How can a small helical protein recognize a surface where positively charged arginines and a lysine lie among exposed leucines and small polar groups? That is the problem posed by this site on an antitoxin Xre/MbcA/ParS-like toxin-binding domain-containing protein from Nocardiaceae.

Target sequence: MATSRQPDLDIAKRLILDSLVVVDSTEVARILAPTAAASTLSVAQKRRLAGELIGLPVGARPNYLYPLFQFDTGPHKIHDVVRHANRRLFVNEDPYGAASWWLTPTDMLDGNSPLEDLEAGQLTEIAVDNVIDHARQGM

Starting minibinder, 63 residues: MSEERVRELLKGLGVTSEIVFESTVNMVMNYLEKKDYANAVGILEDAAEDEGVDYAEFVAAQQ

All structures and binding changes described here are computed, with none measured at the bench. Each variant mutates the binder and is compared with the baseline, the best design up to that point.

What happens when Y31S in helix 2 is combined with I43W in helix 3? The pair is predicted to be deleterious. Binder Tyr31 originally hydrogen-bonds to target Ser25 and Thr26, while binder Ile43 rests against target Leu41. The variant cannot be placed reliably; serine may be too short, tryptophan too bulky, or both.

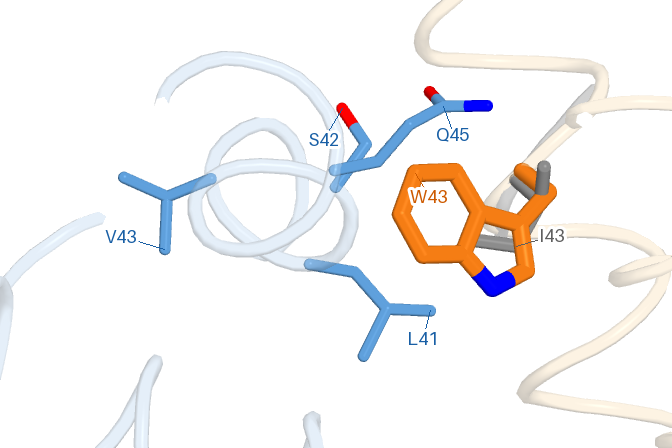
I43W overlaid on the baseline pose near target Leu41, Ser42 and Gln45, with the old side chain gray, the new one orange and target residues blue. The close-ups each come from a single predicted structure, whose polar contacts are dashed; some don't hold up in repeat predictions, and the text doesn't count them.

How do I43M and D50Q, both in helix 3, fare? The prediction is deleterious, with no dependable binding arrangement. Glutamine lacks the charge behind binder Asp50's salt bridge to target Lys46, and flexible methionine may fit target Leu41 less snugly than isoleucine does.

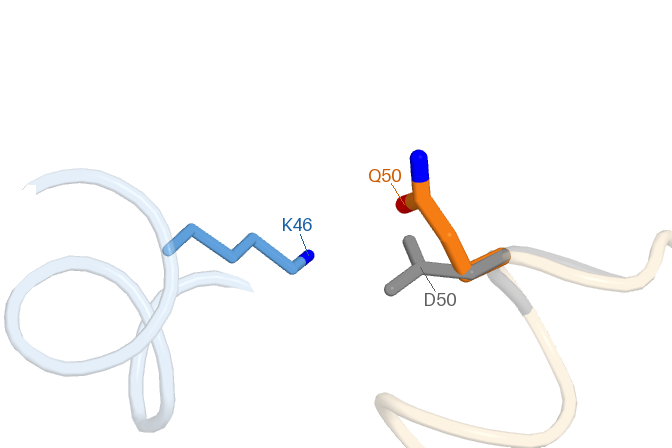
D50Q overlaid on the baseline pose beside target Lys46.

Does N39S, in helix 3, make a difference? It is predicted to be neutral and is not kept. Binder Asn39 lies against target Leu41, which the shorter serine only grazes, and binder Tyr31 loses its hydrogen bond to target Ser25. Neither contact appears decisive.

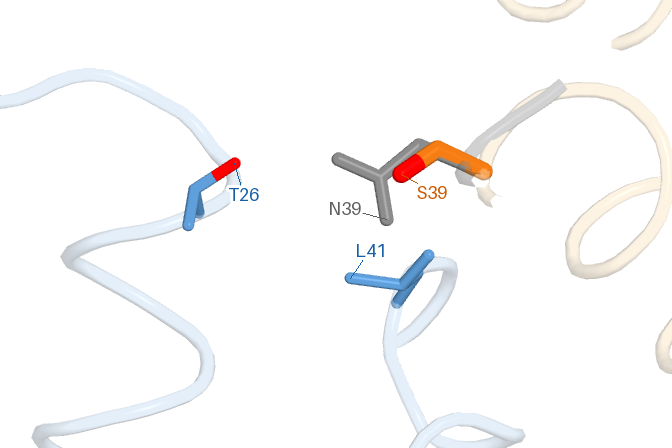
N39S with target Thr26 and Leu41.

What about N26D, in helix 2? This mutation is predicted to be beneficial and enters the baseline. Binder Asn26 hydrogen-bonds to the side chain and backbone of target Arg61; aspartate stays against that arginine and forms a salt bridge instead. The gain probably comes from adding a complementary charge with almost no change in shape.

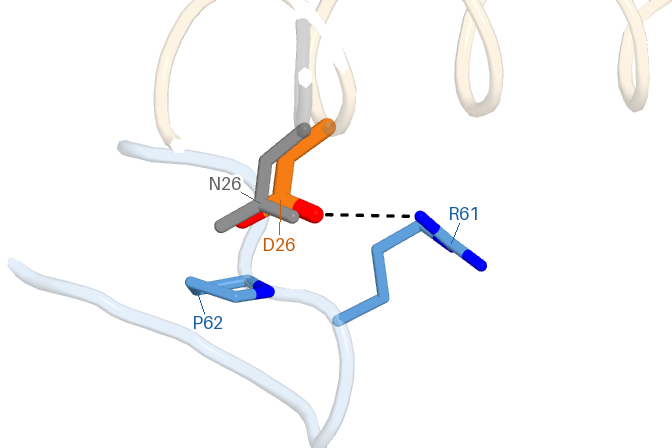
N26D with target Arg61 and Pro62.

What does Y31A do? It is predicted to be strongly deleterious. Alanine removes both the aromatic ring and the hydroxyl that bonds to target Thr26 in this baseline. The resulting complex is too uncertain to show which loss matters more.

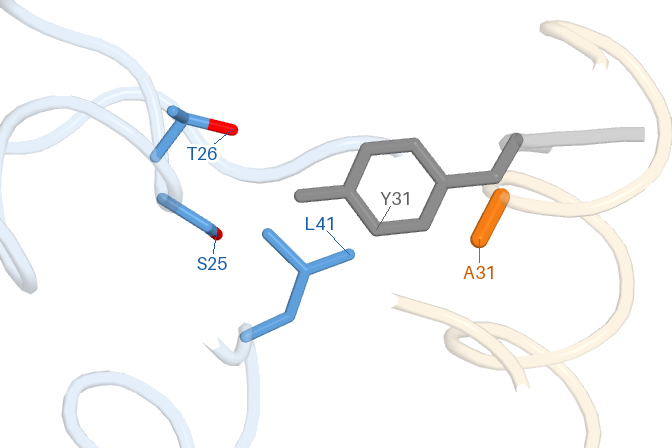
Y31A with target Ser25, Thr26 and Leu41.

How does the design respond to S23D in helix 2 and D54S in a loop? Together they are predicted to be strongly beneficial, and both are carried forward. Binder Ser23 hydrogen-bonds to target Gln45 and Arg48. Aspartate keeps the Gln45 bond, forms a salt bridge with Arg48 and nestles against Gln45 and Leu49, while binder Asn30 gains a hydrogen bond to the target's Arg61 backbone. Binder position 54 makes no lasting contact before or after, so the new charge pair is a plausible cause, though neither mutation is tested alone.

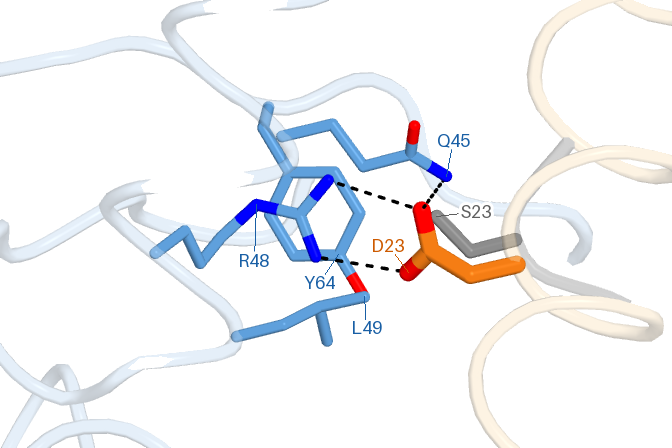
S23D with target Gln45, Arg48 and Leu49.

What follows from E3L in helix 1 with N30M in helix 2? A strongly deleterious effect is predicted, and the binder's placement becomes uncertain. Leucine cannot reproduce binder Glu3's salt bridge to target Arg61. Methionine lacks the amide through which binder Asn30 bonds to target Asn63 and the backbone of Arg61 and Pro62. Either loss could be responsible.

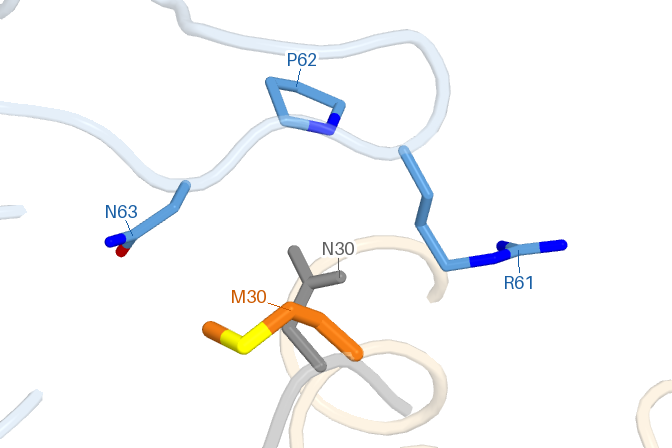
N30M with target Arg61, Pro62 and Asn63.

What if D23E is paired with G42N in helix 3? This variant is predicted to be strongly deleterious and yields no trustworthy complex. Glutamate retains the charge of binder Asp23, but its extra length may spoil the fit to target Gln45 and Arg48. Alternatively, asparagine may crowd target Leu41, which binder Gly42 just brushes.

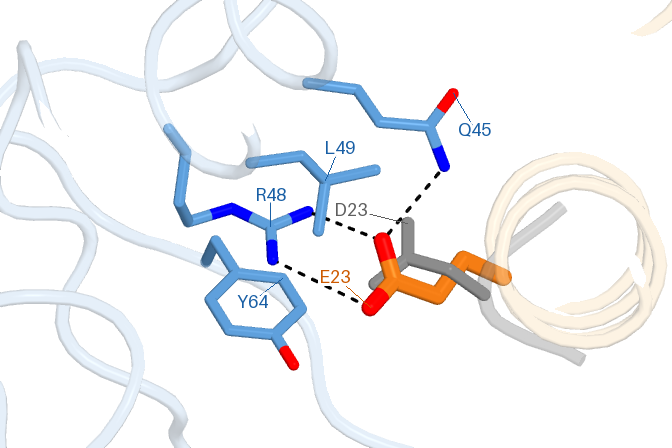
D23E with target Gln45, Arg48 and Leu49.

How does I19W in helix 2 work alongside G42Q? The predicted effect is strongly deleterious. Binder Ile19 and Gly42 have only glancing contact with target Leu49 and Leu41, respectively. There may be too little room for larger side chains, although no reliable structure emerges to confirm this.

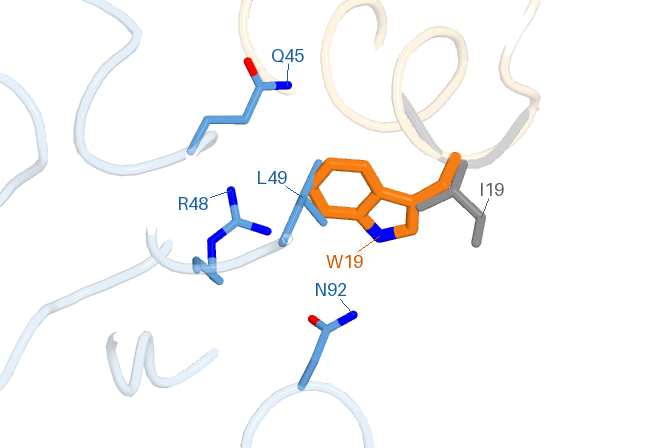
I19W overlaid on the baseline pose near target Gln45, Arg48 and Leu49.

What is the effect of E3K with Y31H? The combination is predicted to be strongly deleterious. Lysine puts a positive charge near target Arg61, replacing a salt bridge with likely repulsion. Histidine loses the tyrosine's bond to target Ser25 and finds no stable partner, and binder Asn30 loses its bond to the target's Arg61 backbone. Both mutations may contribute.

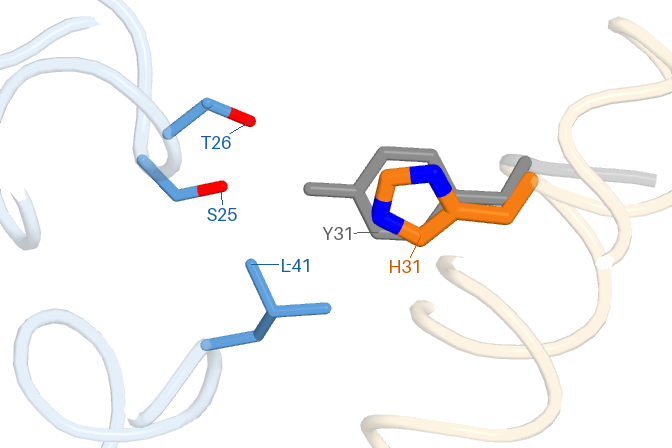
Y31H with target Ser25, Thr26 and Leu41.

What does M27P do within helix 2? It is predicted to be strongly deleterious, leaving the binding mode unresolved. Binder Met27 leans on target Gln45. Proline removes that long side chain and cannot donate a backbone hydrogen bond, so it probably distorts the helix that carries much of the interface.

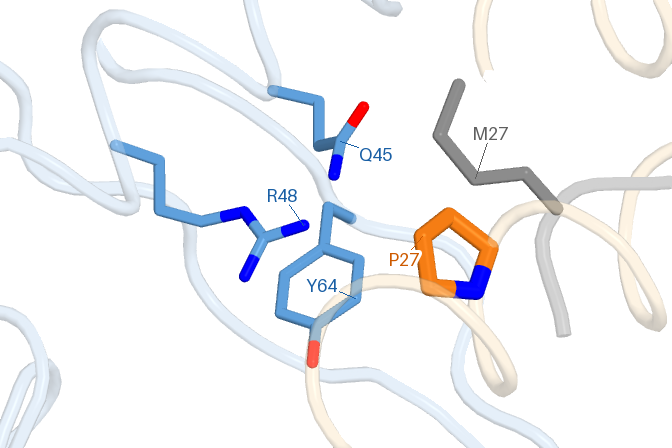
M27P with target Gln45, Arg48 and Tyr64.

How does Y31A fare in the current baseline, joined by S2T near the N-terminus? The outcome is predicted to be deleterious. Binder position 2 has no persistent target contact with either residue. Alanine gives up the tyrosine's bond to target Ser25, and binder Asn39 no longer rests on target Leu41, suggesting that this patch loosens.

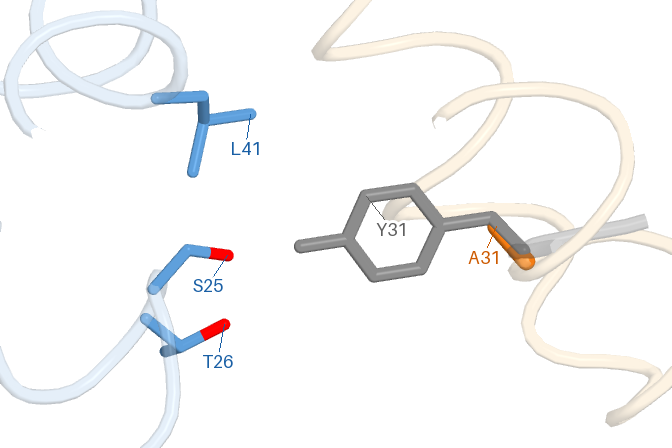
Y31A beside target Ser25, Thr26 and Leu41.

What about I43F by itself? The mutation is predicted to be deleterious. Phenylalanine keeps isoleucine's contacts with target Leu41 and Ser42 and also reaches Gln45. However, binder Met27 shifts from target Gln45 to Tyr64, binder Asn30 loses its packing against target Arg61, and binder Tyr31 loses its bond to target Ser25. The larger ring seems to gain its contact at the expense of helix 2.

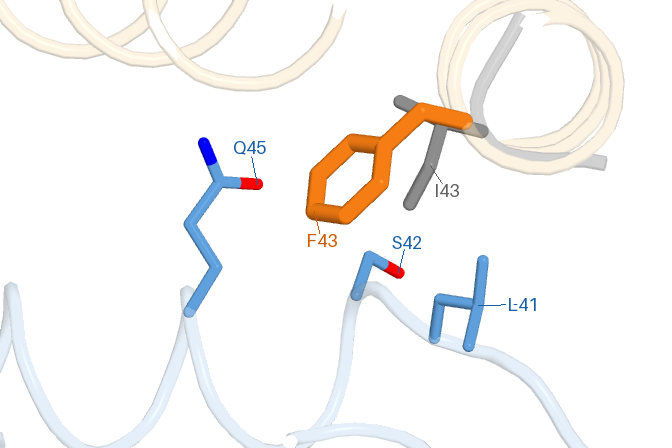
I43F with target Leu41, Ser42 and Gln45.

What results from Y31F together with Y37E in helix 3? The pair is predicted to be beneficial and joins the baseline. Binder Phe31 lies against target Thr26 in place of the hydrogen bond to Ser25, which suggests that the ring can serve without a hydroxyl. Binder position 37 has no consistent target contact in either form, and binder Asn30 loses its bond to the target's Arg61 backbone. These contacts do not fully explain the gain or assign it to one mutation.

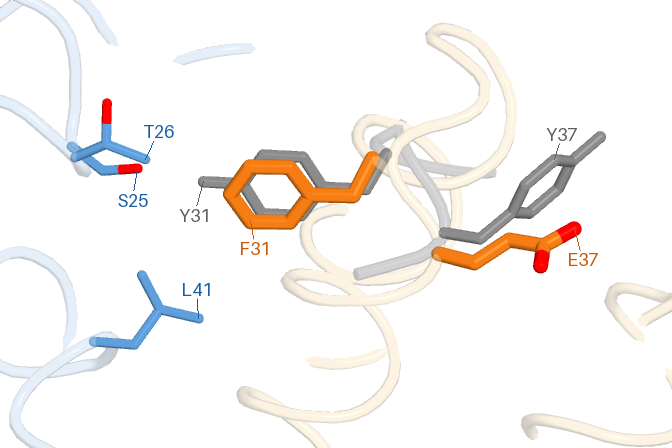
Y31F and Y37E with target Ser25, Thr26 and Leu41.

How do D26W and N39L affect the design? They are predicted to be strongly deleterious, with no well-defined complex. Tryptophan replaces binder Asp26's salt bridge to target Arg61 with uncharged bulk, a plausible cost. Leucine also alters a contact with target Leu41, and its share is unknown.

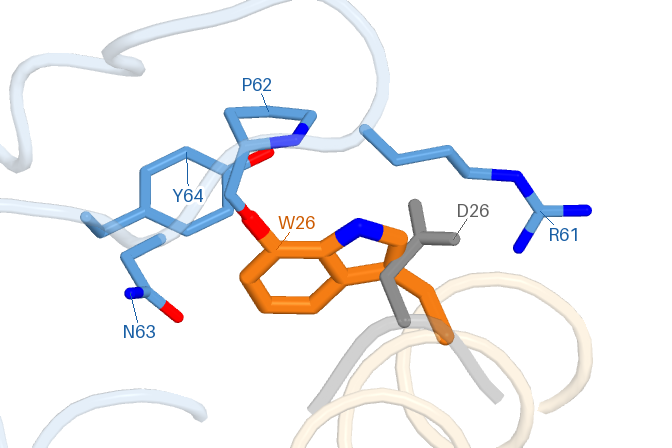
D26W with target Arg61, Pro62 and Asn63.

What happens with N30S in helix 2 and D46E in helix 3? The variant is predicted to be deleterious. Serine hydrogen-bonds to target Asn63 but loses asparagine's bond to the Pro62 backbone and its close fit against Arg61 and Asn63. Glutamate preserves aspartate's hydrogen bonds to target Leu41 and Ser42, while its packing moves from Ser42 to Thr40 and Leu41. Either change could account for the result.

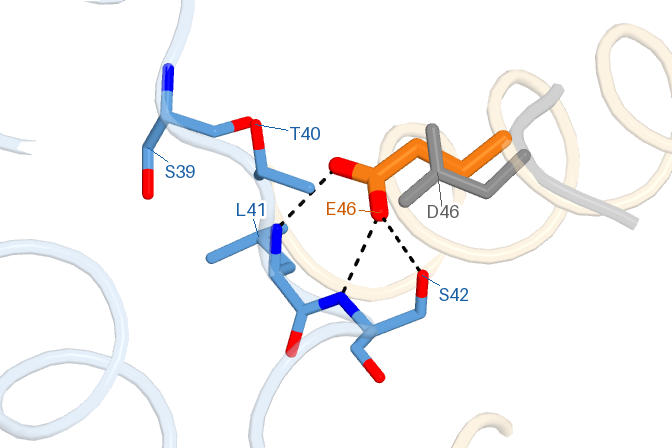
D46E with target Thr40, Leu41 and Ser42.

And what does D46P do? Its predicted effect is strongly deleterious. Binder Asp46 hydrogen-bonds to the backbone of target Leu41 and Ser42 and to the Ser42 side chain. Proline touches target Ser39 and Ser42 but makes none of these bonds. Their loss, perhaps with a distortion of helix 3, is the likely cause.

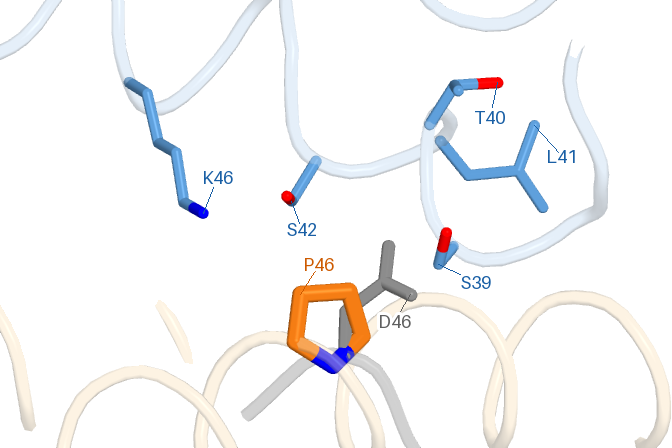
D46P with target Ser39, Leu41 and Ser42.

The best design overall carries S23D, N26D, Y31F, Y37E and D54S. Together these mutations are predicted to be strongly beneficial relative to the start, and the interface is modelled with confidence.

Its sequence: MSEERVRELLKGLGVTSEIVFEDTVDMVMNFLEKKDEANAVGILEDAAEDEGVSYAEFVAAQQ

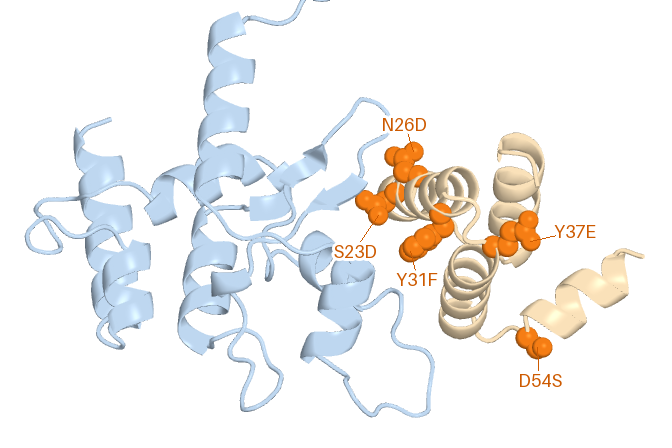
The whole final complex, with the target pale blue, the binder pale orange and side chains that differ from the start as orange spheres.

The predictions favor a binder that meets this target's positive charges with acidic side chains: binder Asp23 for target Arg48, binder Glu3 and Asp26 for target Arg61, and binder Asp50 for target Lys46. Of these, only Asp26 has its benefit isolated by a single mutation. They also favor compact polar groups that bond to the backbone of the target's loops, with binder Asn30 at target Pro62 and binder Asp46 at target Leu41 and Ser42.

Around these, the preferred packing comes from binder Met27 on target Gln45, a phenyl ring at binder position 31 beside target Thr26, and moderately sized binder Ile43 on target Leu41. The predictions argue against proline in the binder's interface helices, small residues at its position 31 and aromatic bulk at its position 43. On the less direct evidence of paired mutations, they also disfavor enlarging binder positions 19, 23 and 42, or removing or reversing the negative charge around target Arg61.